Substitutions in a minibinder against a rhodanese domain-containing protein

The target is a rhodanese domain-containing protein from Pseudomonadota, or possibly one domain of it.

Target sequence: MGFKALLGRANTEIETISVDDAKDHLASKDVLFIDVRETQEVQNTGGLPGHVHVPRGFLEFIADPESPMHKPELSSGKRLVLYCASGGRSALAAKTLQDMGITDVCHIAGGYTAWVESGGPTE

Starting minibinder, 82 residues: QLPGGITREELLEIARILAAELPEQAEEFSDEEARRVIDEQGVEGFLEAYAYAYGLYKESMSPEARRRLYALFMDLFRKLLQ

This is the structural model for those sequences.
């Protein structure tokens, strides 16, 4: 089972939102942006305002309350808006969170690249 | 020689389980490739890359391998974080 098949399955089961929809969430206290890019990517470019960095490789461990890596922000009741560079990793990440029972999640079509190209603010 | 008292053999055990459970990707998880990743990216870089592979392919593995890998990652994170 390869990446393309995994991505196809995820895309049938997860909510995808546009950059414009994601921008509407910038003022919301009920949303948390989750950057799932590798650590070096975030260090090189920054991310969306107020993002929590959850590298895709650590996602299951950061989301698990029994893990020493756990971040309680993921259990806060906020809607989680995931993004990566272009949307592939974040689609898979959203599916993984749903399978773990964290269901109020979506991800940004086109990711950080589309956000920046549209003039979205960064930090 | 690695942070937190982590040994190369502990990291290689992860790679070897992945290679055994994922024959189509076995060269990606060879001892040689794992050592190269450890040398180039350190323990944290290795764990980020290999935990990613675990998450991507876990539904293709036996339940026993999934549980063993998860436990190994938890132990290594515990050592790394104290």
């Amino acid at each position: 089972m390869g990446f393309k098949a995994l991505l196809g399955r995820a895309n049938t089961e997860i909510e995808t939102i546009s950059v414009d929809d994601a921008k509407d969430h910038l003022a919301s206290k009920d949303v948390l942006f989750i950057d799932v890019r590798e650590t070096q990517e975030v260090q090189n470019t920054g991310g969306l305002p107020g993002h929590v960095h959850v590298p895709r490789g650590f996602l299951e461990f950061i989301a698990d309350p029994e893990s020493p890596m756990h971040k309680p922000e993921l259990s806060s009741g906020k809607r989680l808006v995931l993004y990566c560079a272009s949307g592939g990793r974040s689609a898979l990440a959203a599916k993984t969170l749903q399978d773990m029972g964290i269901t109020d999640v979506c991800h940004i079509a086109g990711g950080y690249t589309a956000w920046v190209e549209s003039g979205g603010p960064t930090e | 020689q690695l942070p937190g008292g982590i040994t190369r053999e502990e990291l290689l055990e992860i790679a070897r389980i992945l290679a055994a459970e994922l024959p189509e990707q076995a060269e990606e998880f060879s001892d040689e490739e794992a050592r190269r990743v450890i040398d180039e990216q350190g323990v944290e870089g290795f764990l980020e890359a290999y935990a990613y592979a675990y998450g991507l392919y876990k539904e293709s593995m036996s339940p026993e391998a999934r549980r063993r890998l998860y436990a190994l990652f938890m132990d290594l994170f515990r050592k790394l974080l104290q």

The site centres on a target helix bearing R56, G57, F58, E60 and F61, and on the following loop, which includes D64, P68 and M69. The binder meets this partly nonpolar, partly charged surface with helices 3 and 4. All structures and binding outcomes described here come from computation, not measurement. Each step modifies the best design so far, called the incumbent, and is compared with it.

1. With E32N, Y70F and M74A, predicted affinity falls sharply. On binder helix 4, Y70 rests against target F61 and hydrogen-bonds to D64, while M74 touches target F61, S67 and P68. Binder E32, on helix 2, makes no steady contact. The variant has no reliable placement, perhaps because it loses the tyrosine hydroxyl and the methionine's bulk, but the three substitutions cannot be separated.

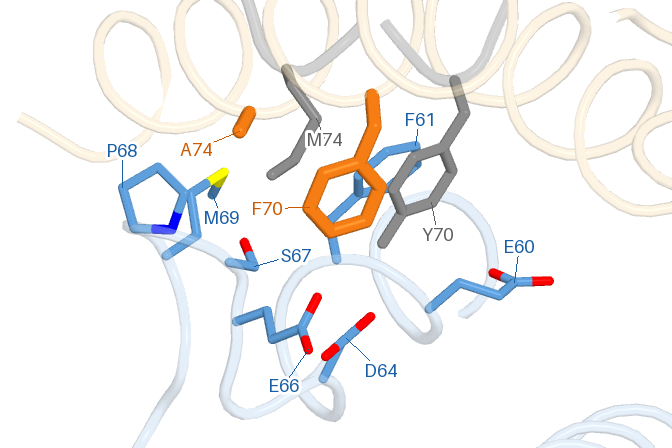
Y70F and M74A near target F61, D64, S67 and P68, with old side chains gray, new ones orange and target residues blue. In every panel, a dashed line is a polar contact in that particular model; some don't hold up in repeat predictions, and the text doesn't count them.

2. E48Y and L81Y give a poorer predicted binder. Binder E48, on helix 3, hydrogen-bonds to the side chain and backbone of target T39 and lies against P55 and F58. Binder L81, on helix 4, meets target P68 and M69. Bulky rings may fit either spot badly, although the variant's position is too uncertain to tell.

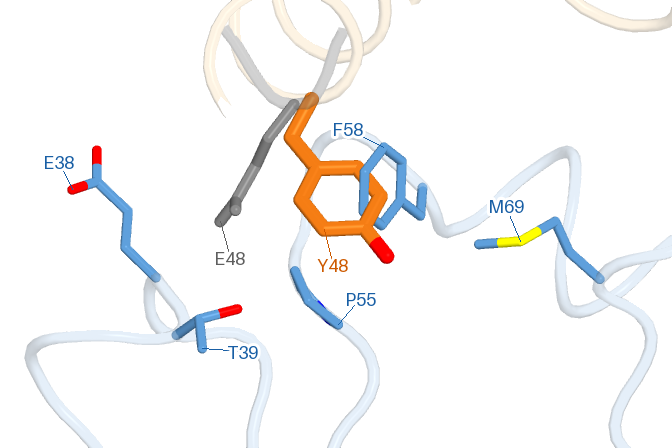
E48Y near target T39, P55 and F58, with the variant overlaid on the earlier pose.

3. Y70L alone makes predicted affinity fall steeply. Leucine is hydrophobic but offers neither a ring to target F61 nor a hydroxyl to D64, and no convincing complex forms. The tyrosine therefore appears to supply more than nonpolar bulk.

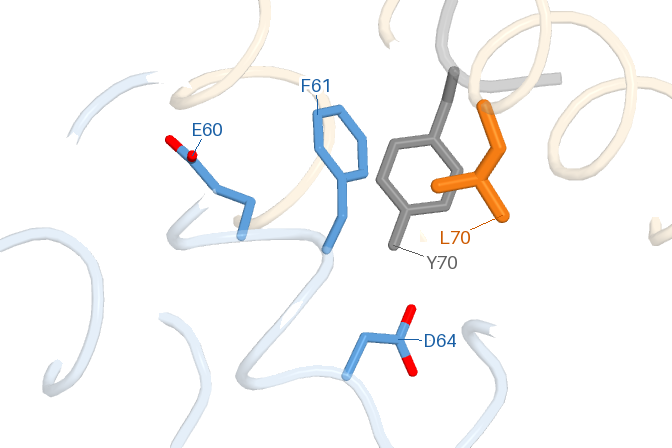
Y70L beside target E60, F61 and D64.

4. L11M, Y52E and Y70R yield a much poorer predicted binder. Binder L11, on helix 1, has no steady target contact, whereas Y52, on helix 3, lies against target R56. Glutamate could in principle pair with that arginine, but no dependable pose emerges. Exchanging two interface rings for charged groups is a plausible cause.

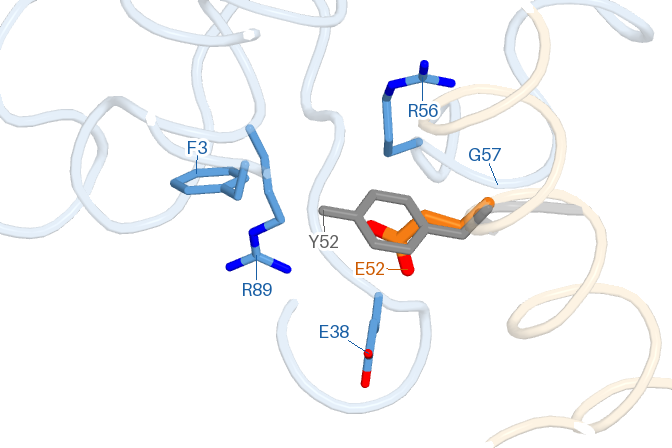
Y52E near target E38, R56 and R89, with the variant superposed on the earlier pose.

5. Predicted affinity falls sharply with A51V. Binder A51, on helix 3, sits against target G57, where the lack of a side chain permits a close approach. The variant cannot be placed with confidence, suggesting that branched valine holds the helices apart.

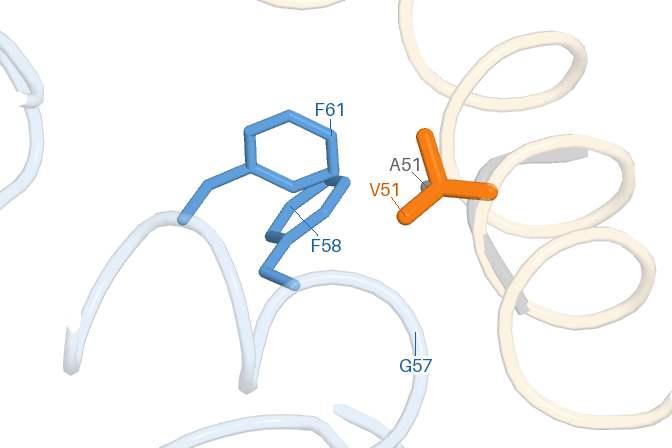
A51V opposite target G57, F58 and F61.

6. The E48I variant is a far poorer predicted binder. Isoleucine cannot reproduce the glutamate's hydrogen bonds to target T39, and its branched shape may sit awkwardly against P55 and F58. Without a settled pose, the effects of polarity and shape remain unresolved.

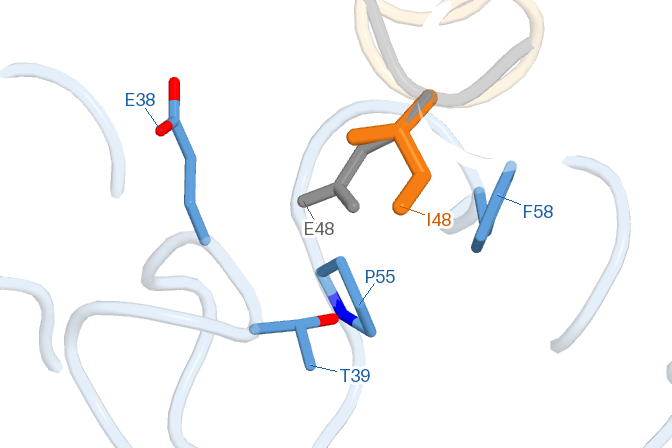
E48I near target T39, P55 and F58, with the variant overlaid on the earlier pose.

7. With R78I, predicted affinity falls. Binder R78, on helix 4, only grazes target P68, yet the variant lacks a clear binding mode. So light a contact does not readily explain the result.

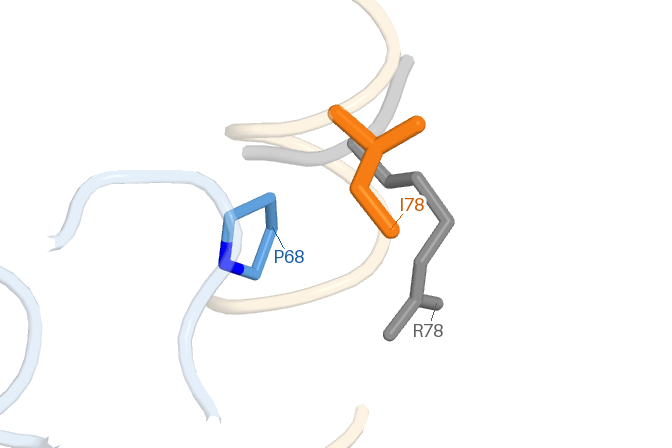
R78I next to target P68.

8. F77P produces a much poorer predicted binder. Binder F77, on helix 4, nestles among target F58, F61 and M69. Proline removes the ring and lacks the backbone amide hydrogen that a helix uses, so lost packing and helix distortion could both explain why no reliable complex appears.

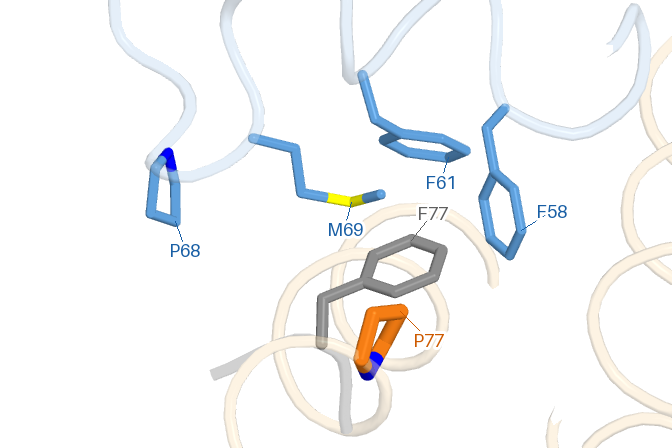
F77P among target F58, F61, P68 and M69.

9. With A20R and L80W, predicted affinity rises, and both enter the incumbent. Binder position 20, on helix 1, has no steady target contact before or after. L80, on helix 4, also has none, but the larger tryptophan reaches target F58 and M69. This added nonpolar packing is the likelier source of the gain, though neither substitution is tested alone.

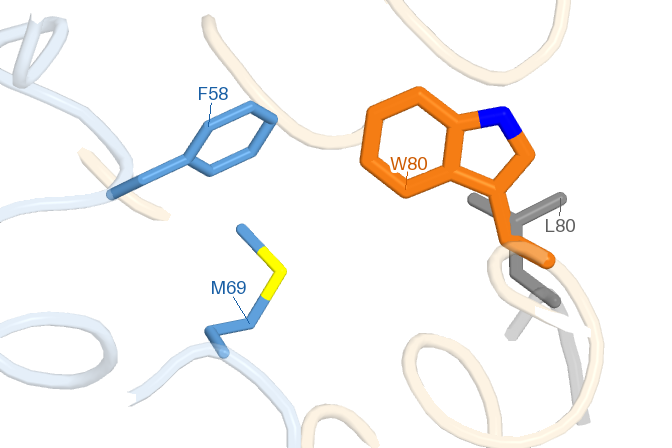
L80W beside target F58 and M69.

10. Y70R with F77L makes a poorer predicted binder. The binder adopts a different pose, in which R70 touches target P68 instead of F61 and D64. Binder L77 meets target I62 and M69, without the phenylalanine's contacts to F58 and F61. The new arrangement apparently fails to compensate for this lost aromatic packing.

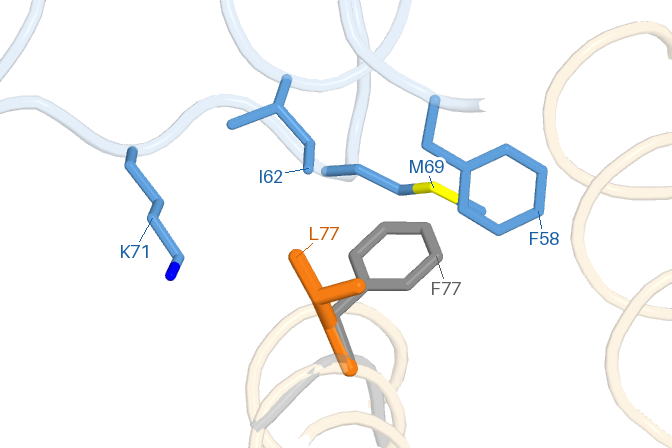
F77L near target F58, I62 and M69, with the old binder overlaid on the new pose.

11. Predicted affinity falls steeply when A51G is paired with F77L. Both substitutions shrink interface side chains, one facing target G57 and the other F58, F61 and M69. The variant has no trustworthy pose, and the contacts do not reveal why this pairing fares so badly.

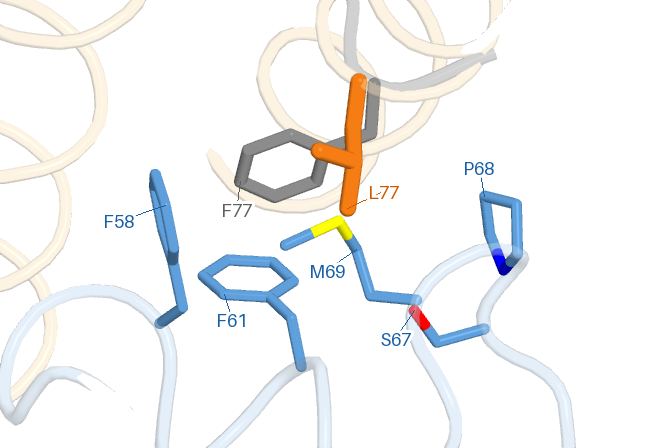
F77L near target F58, F61 and M69, with the variant superposed on the earlier pose.

12. G55S, Y70R and F77L give a poorer predicted binder. The pose again changes, with binder R70 against target P68 and binder L77 against target I62, M69 and K71. Position 55, on binder helix 3, goes from brushing target R56 and E60 to brushing E66, S67 and P68. The resemblance to step 10 suggests that the two shared substitutions drive the shift.

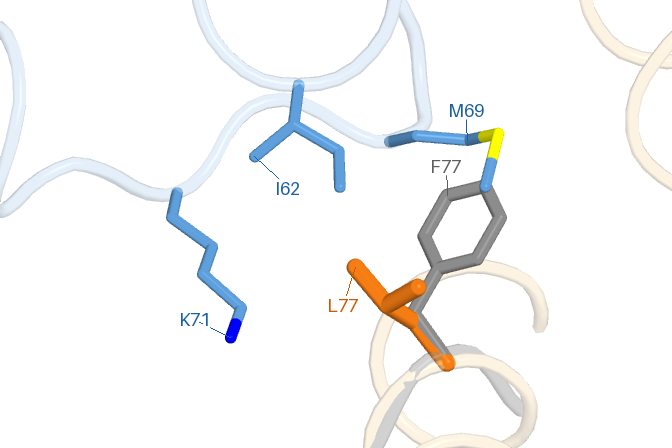
F77L near target I62, M69 and K71, with the old binder superposed on the new pose.

13. L56H, Y70F and R78L cause a large fall in predicted affinity. In the incumbent, L56 on helix 3 touches target L6, and R78 now rests on target P68. The variant's placement is uncertain. Histidine may be too polar for its leucine neighbour, and F70, as in step 1, cannot hydrogen-bond to target D64, but no single cause is isolated.

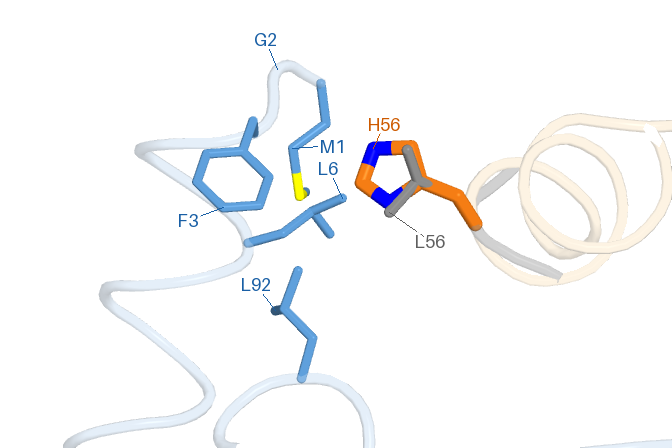
L56H near target F3, L6 and L92, with the variant overlaid on the earlier pose.

14. The variant carrying Y54M and R78M is a far poorer predicted binder. Binder Y54, on helix 3, contacts target F61, while R78 contacts target P68. Flexible methionines may reproduce these contacts poorly, but there is no reliable pose in which to check.

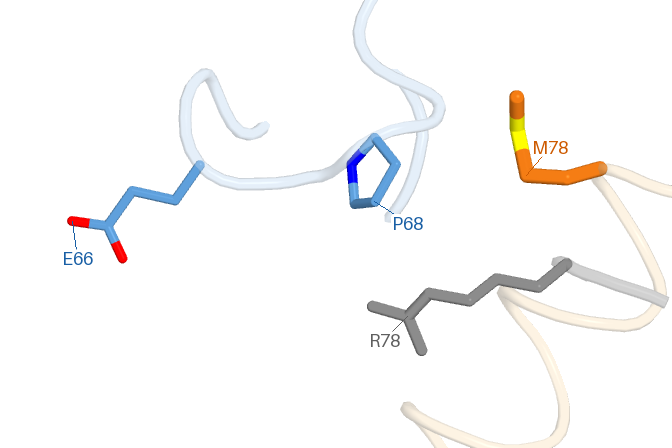
R78M beside target E66 and P68.

15. With F77W and R78V, predicted affinity falls sharply. No well-defined complex results. Tryptophan may crowd target F58, F61 and M69, while valine has less reach toward P68 than arginine and suits a helix less well.

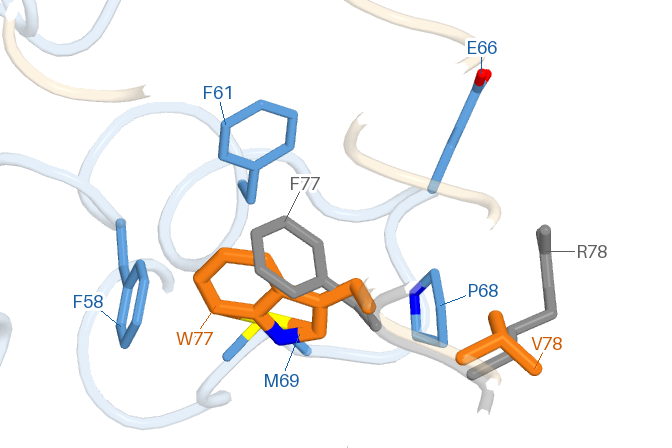
F77W and R78V near target F58, F61, P68 and M69.

16. A51G alone gives a much better predicted binder, which becomes the incumbent. Without its methyl group, binder residue 51 only skims target G57. The gain comes despite binder K58 now lying near the like-charged target R56. Together with step 5, this suggests that less bulk lets the helices settle together more easily, although step 11 shows that the benefit depends on context.

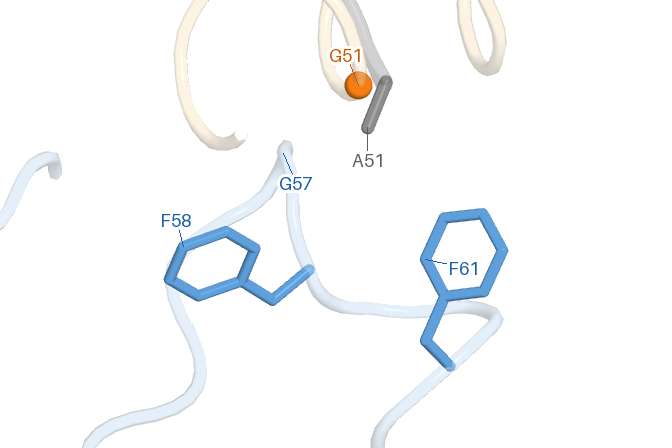
A51G opposite target G57, F58 and F61.

17. When Y70R and F77L are applied to this incumbent, predicted affinity falls steeply. Binder R70 forms salt bridges with target D64 and E66 but gives up the packing on F61. Binder L77 keeps target F58 and F61 while losing M69, and binder M74 loses target P68. The new charge pairs, and the separation of binder K58 from target R56, seem insufficient to offset the lost packing.

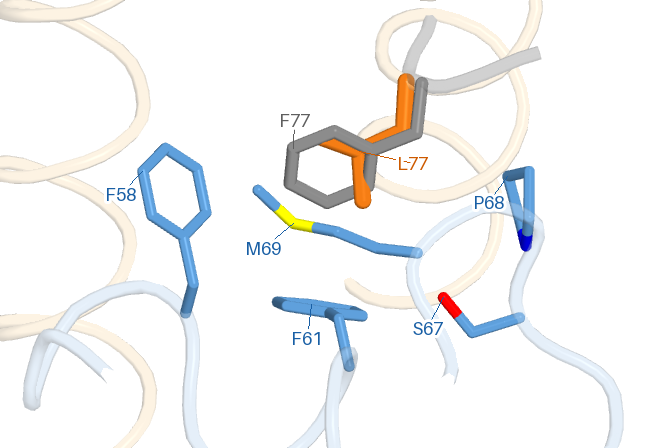
F77L among target F58, F61, P68 and M69.

18. Predicted affinity rises with Y50R, G55S and F77L, and all three are kept. Binder G55 has a backbone hydrogen bond to target R56, whereas S55 hydrogen-bonds to both R56 and E60. Binder L77 retains target F58, F61 and M69, and position 50, on helix 3, makes no steady contact in either form. Elsewhere, binder E44 gains contact with target F58, E48 loses its hydrogen bonds to target T39, and Y54 leaves target F61. The serine's bonds plausibly contribute, but its effect is not isolated.

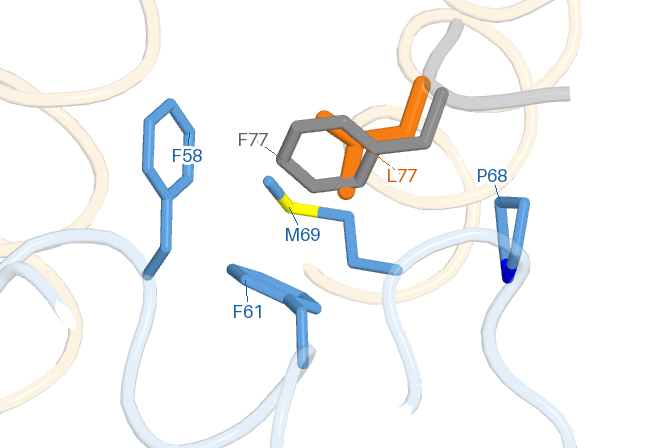
F77L facing target F58, F61, P68 and M69.

The design from step 18 is the best overall and a much better predicted binder than the start. It carries A20R, Y50R, A51G, G55S, F77L and L80W, and its interface is modelled with confidence.

Final sequence: QLPGGITREELLEIARILARELPEQAEEFSDEEARRVIDEQGVEGFLEARGYAYSLYKESMSPEARRRLYALFMDLLRKWLQ

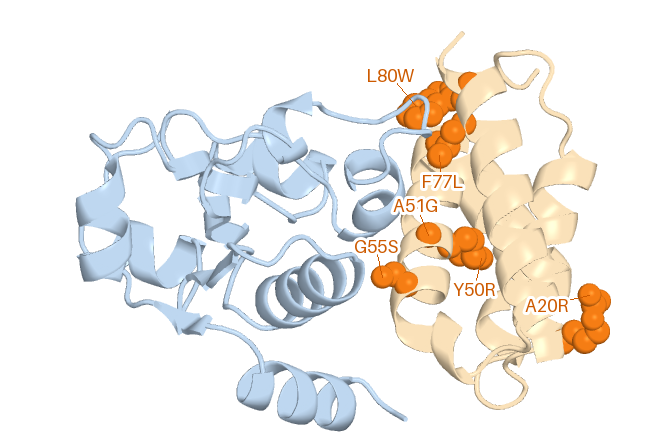
The whole final complex, with the target pale blue, the binder pale orange and the side chains that differ from the start as orange spheres.

The predictions favor a binder that covers target F58, F61, P68 and M69 with nonpolar side chains, here L47, F73, M74, L77 and L81. Tyrosine is preferred at binder position 70, where it both packs against target F61 and bonds to D64. Position 77 accepts phenylalanine, or leucine in a setting that preserves contact with target F58, F61 and M69. Tryptophan at position 80 accompanies a gain, though it is not among the final design's steady contacts.

On binder helix 3, the predictions favor glycine at position 51, opposite target G57. Nearby, binder Y52 lies against target R56, S55 bonds to target R56 and E60, and K58 forms a salt bridge with target E60. Glutamate fares better than isoleucine at binder position 48, even though its bonds to target T39 are absent from the final design and it lies near the like-charged E38.

The predictions disfavor added bulk at binder position 51, proline at 77 and trading aromatic packing for salt bridges at 70. Every variant that replaces Y70 or R78 is a poorer predicted binder. Combinations also need their own assessment, since A51G and F77L sharply lower predicted affinity as a pair, yet both belong to the best design once Y50R and G55S accompany them.